# Nanobody mutations against a DUF3253 protein

An arginine on a target loop is the landmark of this site, set among helices bearing hydrophobic and charged side chains. The target is a DUF3253 domain-containing protein from Pseudomonadota, and the binder is a nanobody.

Target: MSSPIQDIILSQLAALPEGKSIDPMNVAKAMQPERWQQILGHVRTNAIELARDGKVVILRHNKPVNPEKFRGVYRIRLRMEGDPTSFEETAGEDQIGGDED

Starting nanobody: DVQLVESGGGLVQPGGSLRLSCAASGFTFSPFVEGWFRQAPGKEREFIGAIIWGVGTTYYAISERGRFTISRDNSKNTLYLQMNSLRPEDTAVYYCAADEDYVPHVDSRGSYDYWGQGTLVTVSS

Structure prediction before any mutation:
């Protein structure tokens, strides 16, 4: 049985035109409108899992980033042809402290 | 002071239908997930289906696909299980369950902190 958060991520993406991204805050709010901040970490974990599975990419500043080494505000988009299949380490993508409240 | 109270159980003939209700009260915030389980005599409690409160997405045990439908009435804070085409093997005590926190495995009974007392459904000629 698939993860409820992964199901919602994919459902929100399927409702958008090809190439559009979603805000993880809207995933969290859809799942728990009253306490959505408390599940943002779970959204992040599930988005990373989907990226590892090749189904989505994690975007920062509208560019795909390494799902294993990103920090800060991000968006989620379905993987498309031409997206990177692997990531090299870059100095500008080092992790910073947690993004959760 | 969280309470889940099932109702709607009873005796029904094979091929019949029943609608079970689960009235919820005492939650500070809306639950994350609500589920239905059942336990036949001498068997383990088994998952029937669940609904994610916020989005309304439903999940069903594969064996029950097509016969049972879960729904929710937010104005009455009540969860429903519509059961159609009932068979004698559906005879069991039916439980509703809920959890306030995110659960990755909605079909695991251990994921649910709150349980009702159950309502008996008997399917017999």
């Amino acid at each position: 049985m698939s993860s409820p958060i992964q199901d919602i991520i994919l459902s929100q993406l399927a409702a958008l035109p090809e190439g559009k991204s979603i805000d993880p805050m809207n995933v969290a709010k859809a799942m728990q409108p009253e306490r959505w901040q408390q599940i943002l970490g779970h959204v992040r974990t599930n988005a990373i899992e989907l990226a590892r599975d090749g189904k989505v990419v994690i975007l920062r500043h509208n560019k795909p980033v390494n799902p294993e080494k990103f920090r800060g505000v991000y968006r989620i988009r379905l993987r498309m042809e031409g997206d990177p299949t692997s990531f090299e380490e870059t100095a500008g993508e080092d992790q910073i402290g947690g993004d959760e409240d | 002071d969280v309470q889940l109270v099932e109702s709607g159980g009873g005796l029904v003939q094979p091929g019949g239908s029943l609608r079970l209700s689960c009235a919820a009260s005492g939650f500070t915030f809306s639950p994350f997930v609500e589920g239905w389980f059942r336990q036949a005599p001498g068997k383990e409690r088994e998952f029937i289906g669940a609904i994610i409160w916020g989005v309304g997405t439903t999940y069903y045990a594969i064996s029950e696909r097509g016969r049972f439908t879960i729904s929710r009435d937010n104005s009455k804070n009540t969860l429903y299980l519509q059961m159609n085409s009932l068979r004698p093997e559906d005879t069991a005590v039916y439980y509703c369950a809920a959890d306030e926190d995110y659960v990755p495995h909605v079909d695991s009974r251990g994921s649910y902190d709150y349980w009702g007392q159950g309502t008996l459904v008997t399917v017999s000629s």

Every structure and effect on binding here comes from computation, not experiment. Numbering is sequential rather than antibody-specific, and residues belong to the binder unless marked as the target's. Each design modifies the baseline, the best design so far.

## Aspartate 101 to glutamine, tyrosine 102 to lysine

Problem. In CDR3, Asp101 forms a salt bridge with target Arg35, while Tyr102 hydrogen-bonds to target Ser3 and rests against target Ile5 and His42. Should these mutations enter affinity maturation?

Solution. No; they are predicted to undermine binding. The variant's placement is uncertain, but lysine plausibly substitutes poorly for a packed ring.

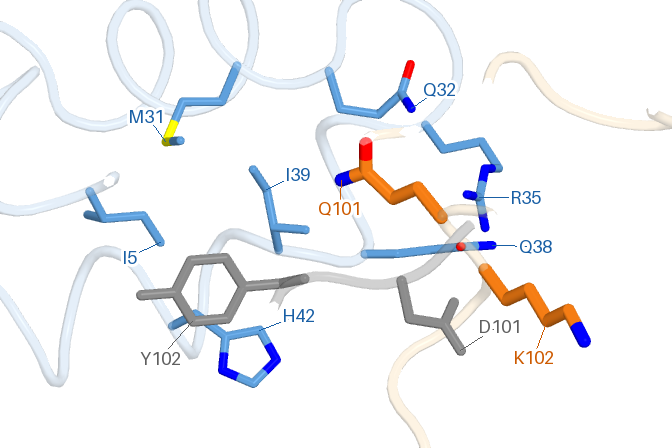
Aspartate 101 to glutamine and tyrosine 102 to lysine overlaid on the earlier pose (old gray, new orange), near target Arg35 and His42 (blue). The close-ups each come from a single predicted structure, whose polar contacts are dashed; the discussion ignores those that don't recur across predictions.

## Tryptophan 53 to valine, threonine 57 to arginine

Problem. In CDR2, Trp53 lies against target Pro33, and Thr57 grazes target Ile8. Would you expect these mutations to help engagement?

Solution. Yes, they are predicted to help, and both enter the baseline. Val53 makes no lasting contact, but Arg57 reaches target Asp7 and Ile8, which probably suit its positive charge and long stem.

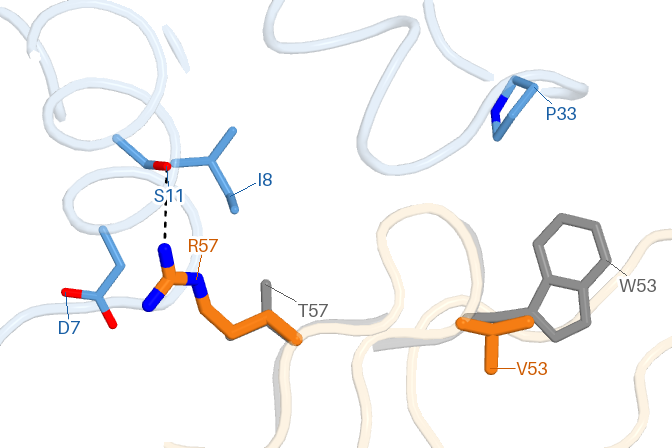
Tryptophan 53 to valine and threonine 57 to arginine, with target Asp7, Ile8 and Pro33.

## Tyrosine 59 to phenylalanine, tyrosine 102 to serine

Problem. CDR2's Tyr59 hydrogen-bonds to target Asp7, and Tyr102 meets target Ser3, Ile5 and His42. Does this variant bind less well than the baseline?

Solution. Yes, far less well by prediction, with no reliable placement. Losing one tyrosine's hydroxyl or the other's ring could be responsible.

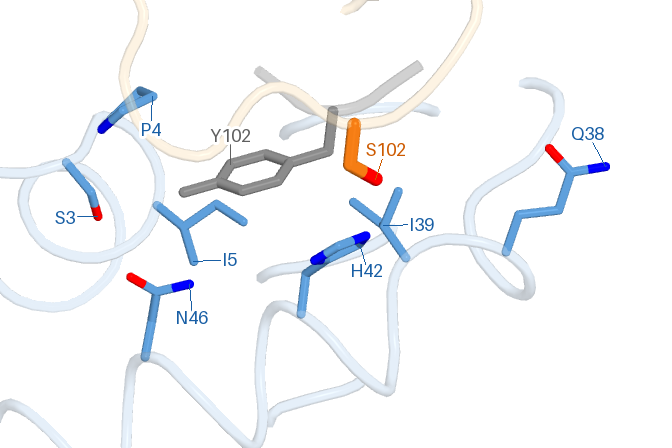
Tyrosine 102 to serine, with target Ser3, Ile5 and His42.

## Serine 108 to proline

Problem. CDR3's Ser108 has no persistent target contact. Verdict on proline?

Solution. Strongly detrimental to predicted binding. The pose is unresolved and contacts offer no explanation, though proline's constrained backbone may distort the loop.

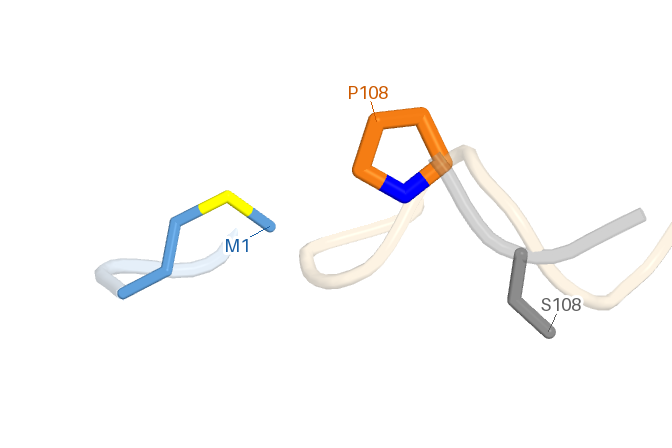
Serine 108 to proline overlaid on the earlier pose, near target Met1.

## Tyrosine 59 to asparagine

Problem. Tyr59 both leans on and hydrogen-bonds to target Asp7. Would binding be better or worse with asparagine?

Solution. Much worse, as modelled, with no dependable pose. Asparagine can hydrogen-bond, but probably lacks the necessary reach and packing surface.

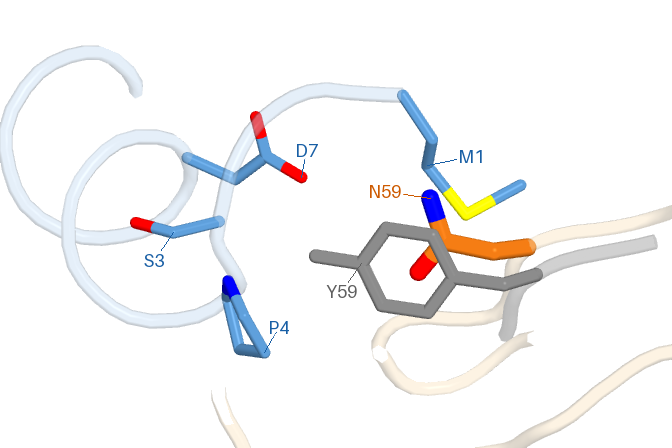
Tyrosine 59 to asparagine, with target Pro4 and Asp7.

## Arginine 57 to methionine, tyrosine 102 to serine

Problem. Arg57 contacts target Asp7 and Ile8; Tyr102 contacts target Ser3, Ile5 and His42. Better binder, worse binder, or equivalent?

Solution. A worse binder by prediction, of uncertain orientation. Either the lost charge or the lost ring may matter.

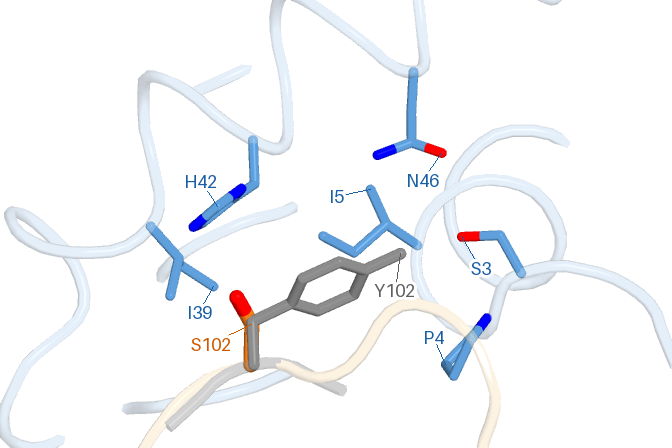
Tyrosine 102 to serine, with target Ile5 and His42.

## Serine 30 to proline, aspartate 101 to glycine

Problem. CDR1's Ser30 makes a backbone hydrogen bond to target Glu34, and Asp101 pairs with target Arg35. Should these mutations enter affinity maturation?

Solution. Yes; they boost computed binding and join the baseline. Pro30 only brushes the target loop and Gly101 loses contact, but salt bridges appear from Glu100 to target Arg35 and from Arg57 to target Asp7. Altered loop flexibility may allow these pairings, though neither mutation is isolated.

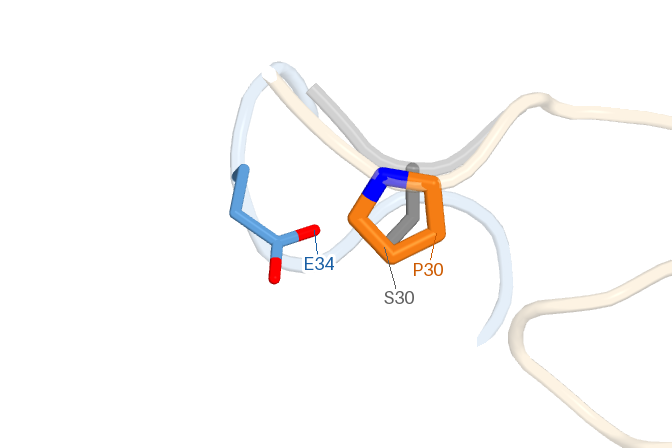
Serine 30 to proline, with target Glu34.

## Proline 31 to phenylalanine, arginine 57 to tyrosine

Problem. CDR1's Pro31 has no stable target partner, while Arg57 pairs with target Asp7. Would you expect these mutations to help engagement?

Solution. No, they are expected to hinder it greatly. Phe31 skims target Gln32, and Tyr57 packs against target Asp7 and Ile8 without a charge. The salt bridges from positions 57 and 100 both vanish, probably outweighing contacts gained elsewhere.

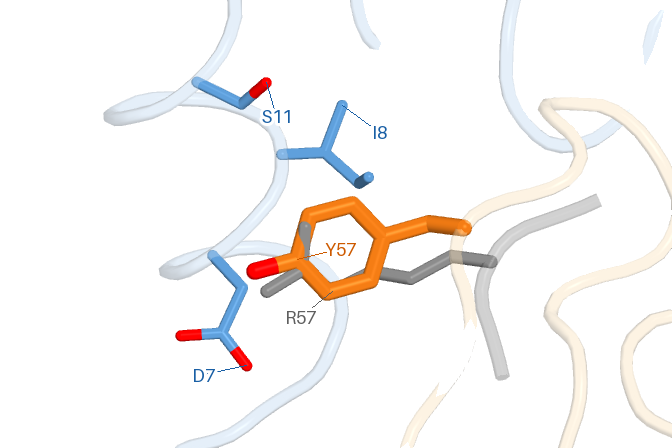
Arginine 57 to tyrosine, with target Asp7 and Ile8.

## Phenylalanine 32 to tyrosine

Problem. CDR1's Phe32 sits against target Met31 and Gln32. Does the tyrosine variant bind less well than the baseline?

Solution. Yes, less well in the prediction. Tyr32 additionally reaches target Ile39, but Tyr102 loses its hydrogen bond to target Ser3, perhaps a poor exchange.

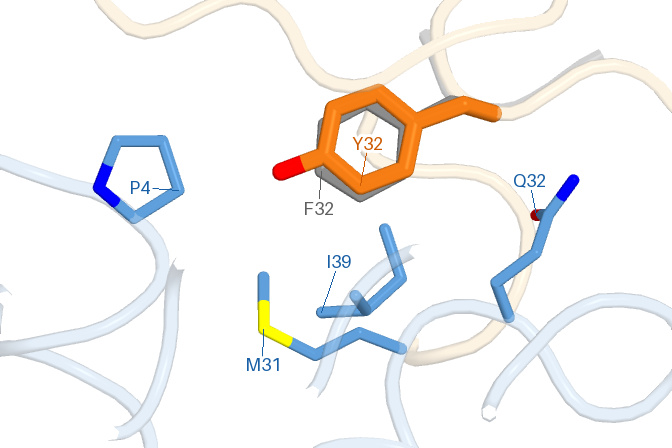
Phenylalanine 32 to tyrosine, with target Met31, Gln32 and Ile39.

## Phenylalanine 29 to asparagine, arginine 57 to tyrosine

Problem. CDR1's Phe29 rests on target Glu34, and Arg57 bridges to target Asp7. Verdict on this pair?

Solution. Highly detrimental to modelled binding, with no settled pose. Removing arginine's charge is again a suspect, as is removing Phe29's ring.

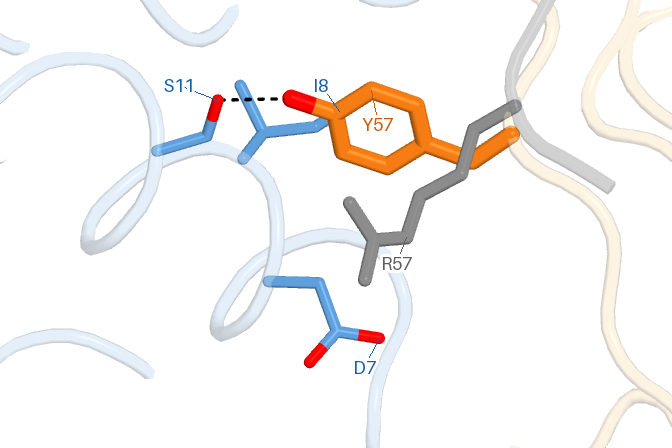
Arginine 57 to tyrosine, with target Asp7, Ile8 and Ser11.

## Proline 104 to arginine

Problem. CDR3's Pro104 lightly touches target Ser2, Ser3 and Pro4. Would binding be better or worse with arginine?

Solution. Better, as predicted, so Arg104 joins the baseline. It hydrogen-bonds to target Asn46 and forms a salt bridge with target Glu49, apparently exploiting a polar helical patch beyond proline's reach.

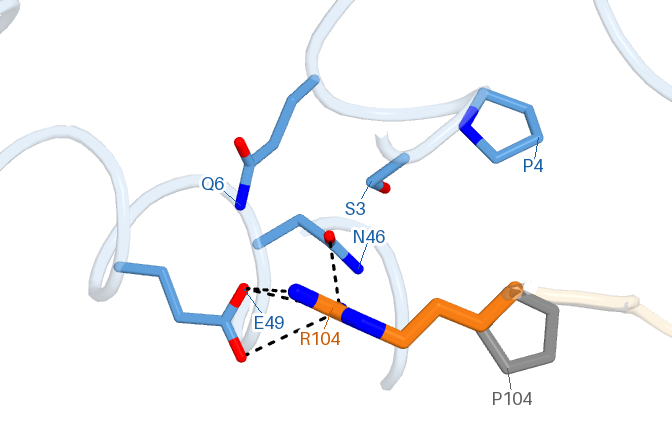
Proline 104 to arginine, with target Asn46 and Glu49.

## Tyrosine 102 to phenylalanine, arginine 109 to glutamate

Problem. Tyr102 engages target Ser3, Ile5 and His42; CDR3's Arg109 has no consistent target contact. Better binder, worse binder, or equivalent?

Solution. A far worse predicted binder. Phe102 keeps the packing but loses the bond to target Ser3, and Arg104 loses its bond to target Asn46. The missing hydroxyl may matter, although Glu109, still without a target partner, could disturb the loop through charge reversal.

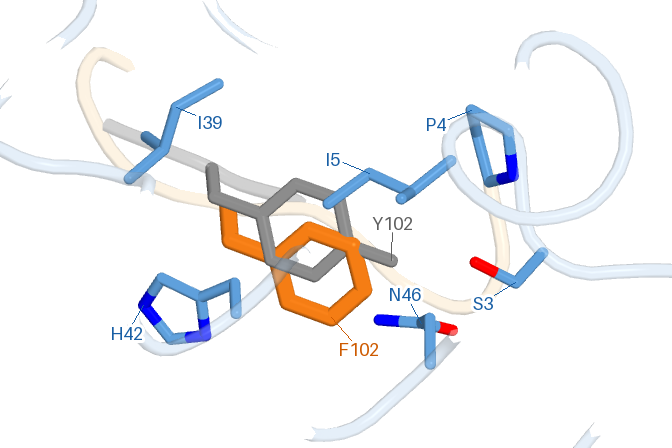
Tyrosine 102 to phenylalanine, with target Ser3, Ile5 and His42.

## Phenylalanine 32 to tyrosine, with Arg104 present

Problem. Phe32 still contacts target Met31 and Gln32. Should tyrosine now enter affinity maturation?

Solution. No; it again undermines predicted binding. The same exchange recurs: Tyr32 gains target Ile39 while Tyr102 loses its bond to target Ser3.

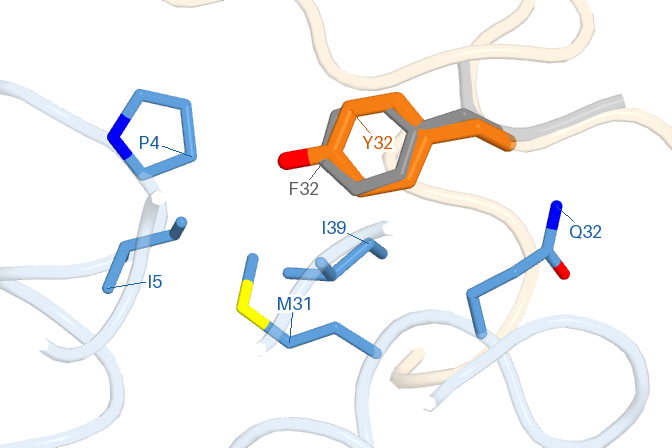
Phenylalanine 32 to tyrosine, with target Met31 and Ile39.

## Glycine 54 to serine

Problem. CDR2's Gly54 grazes target Ala30, Met31 and Pro33. Would you expect serine to help engagement?

Solution. No, predicted engagement seems unaffected, and glycine stays. Ser54 hydrogen-bonds to the backbone of target Ala30 and Met31, but Val55 loses its packing against target Met31, possibly cancelling the gain.

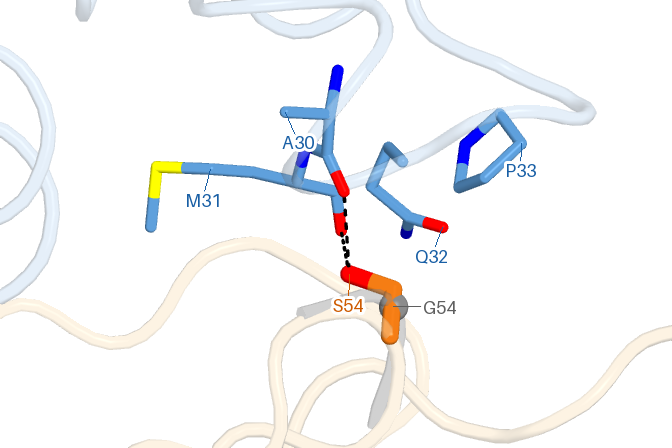
Glycine 54 to serine, with target Ala30, Met31 and Pro33.

## Phenylalanine 32 to tyrosine, aspartate 99 to asparagine

Problem. Phe32 touches target Met31 and Gln32; CDR3's Asp99 lacks a regular target contact. Does this variant bind less well than the baseline?

Solution. No, it is predicted to bind better, and both mutations are kept. Tyr32 again adds target Ile39, and Tyr102 again loses its hydrogen bond. Since Tyr32 alone is unfavorable, Asn99 makes the difference in this pairing. Contacts do not explain why, as it gains none.

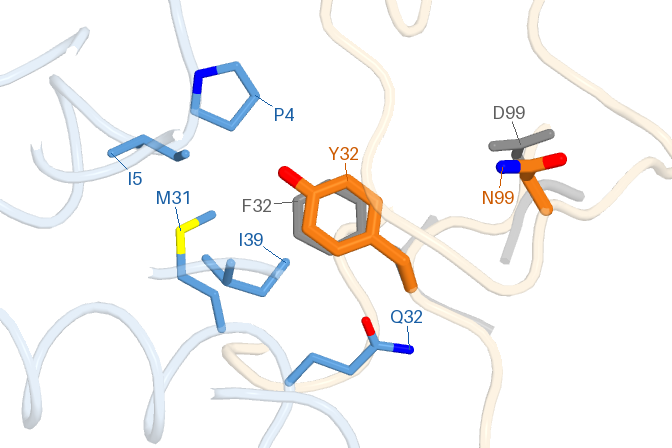
Phenylalanine 32 to tyrosine and aspartate 99 to asparagine, with target Met31, Gln32 and Ile39.

## Glycine 54 to isoleucine, glycine 101 to aspartate

Problem. Gly54 skims target Ala30 and Met31, and Gly101 skims target Gln32. Verdict on replacing both?

Solution. Strongly detrimental to computed binding. Ile54 packs against target Met31 and Pro33, and Asp101 regains target Arg35, while Val55 shifts from target Ala30 to Met31. These contacts hardly explain the drop; one or both loops may need glycine's flexibility or a small residue.

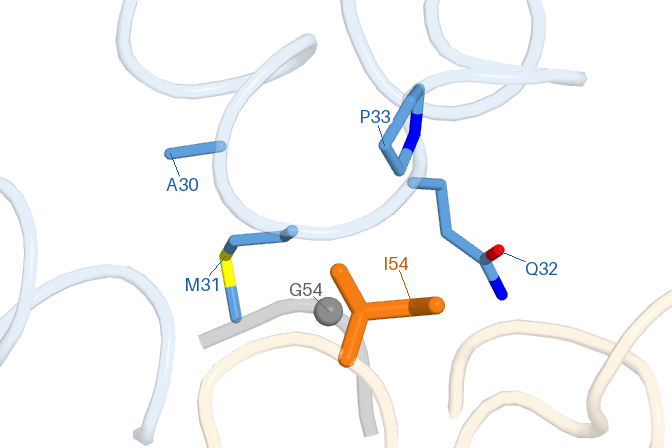
Glycine 54 to isoleucine, with target Met31 and Pro33.

## Tyrosine 32 to asparagine, arginine 104 to lysine

Problem. Tyr32 covers target Met31, Gln32 and Ile39, while Arg104 holds target Asn46 and Glu49. Would binding be better or worse after these mutations?

Solution. Far worse, by prediction, with no trustworthy placement. Asparagine lacks the ring, and lysine keeps the charge without arginine's forked hydrogen-bonding tip; either could contribute.

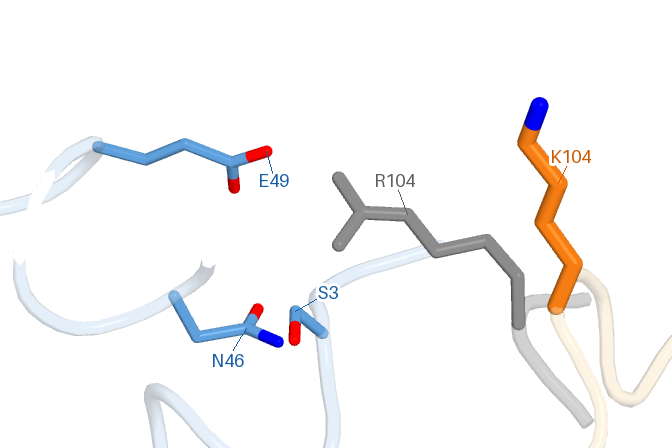
Arginine 104 to lysine overlaid on the earlier pose, near target Asn46 and Glu49.

## What this target wants

The best design carries Pro30, Tyr32, Val53, Arg57, Asn99, Gly101 and Arg104. Its interface is confidently modelled, and its predicted binding is far better than the start's.

Final nanobody: DVQLVESGGGLVQPGGSLRLSCAASGFTFPPYVEGWFRQAPGKEREFIGAIIVGVGRTYYAISERGRFTISRDNSKNTLYLQMNSLRPEDTAVYYCAANEGYVRHVDSRGSYDYWGQGTLVTVSS

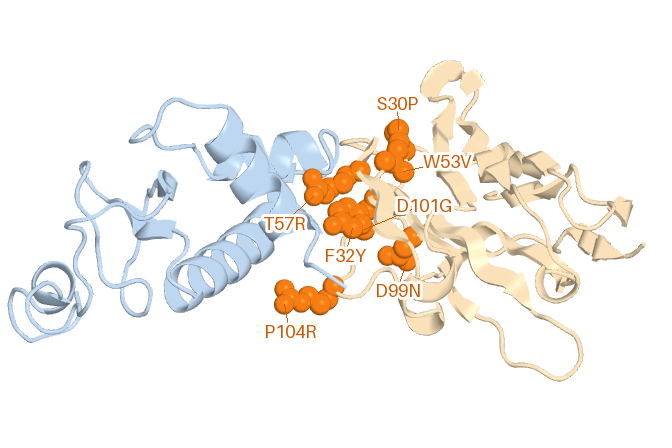
The final complex, target pale blue and binder pale orange, with mutated side chains as orange spheres.

The predictions favor complementary charges: Arg57 for target Asp7, Glu100 for target Arg35, and Arg104 for target Glu49 and neighboring Asn46. They also favor aromatic packing: Tyr59 at target Met1, Pro4 and Asp7; Tyr102 at target Ile5, Ile39 and His42; and a ring at position 32 against target Met31 and Gln32, with tyrosine preferred only alongside Asn99.

They disfavor Asn59 and Pro108, along with designs that replace Arg57 or Tyr102 or fill in both Gly54 and Gly101, although that latter evidence comes from paired mutations. Extra contacts alone do not ensure better predicted binding, so each gain needs weighing against what it disturbs elsewhere.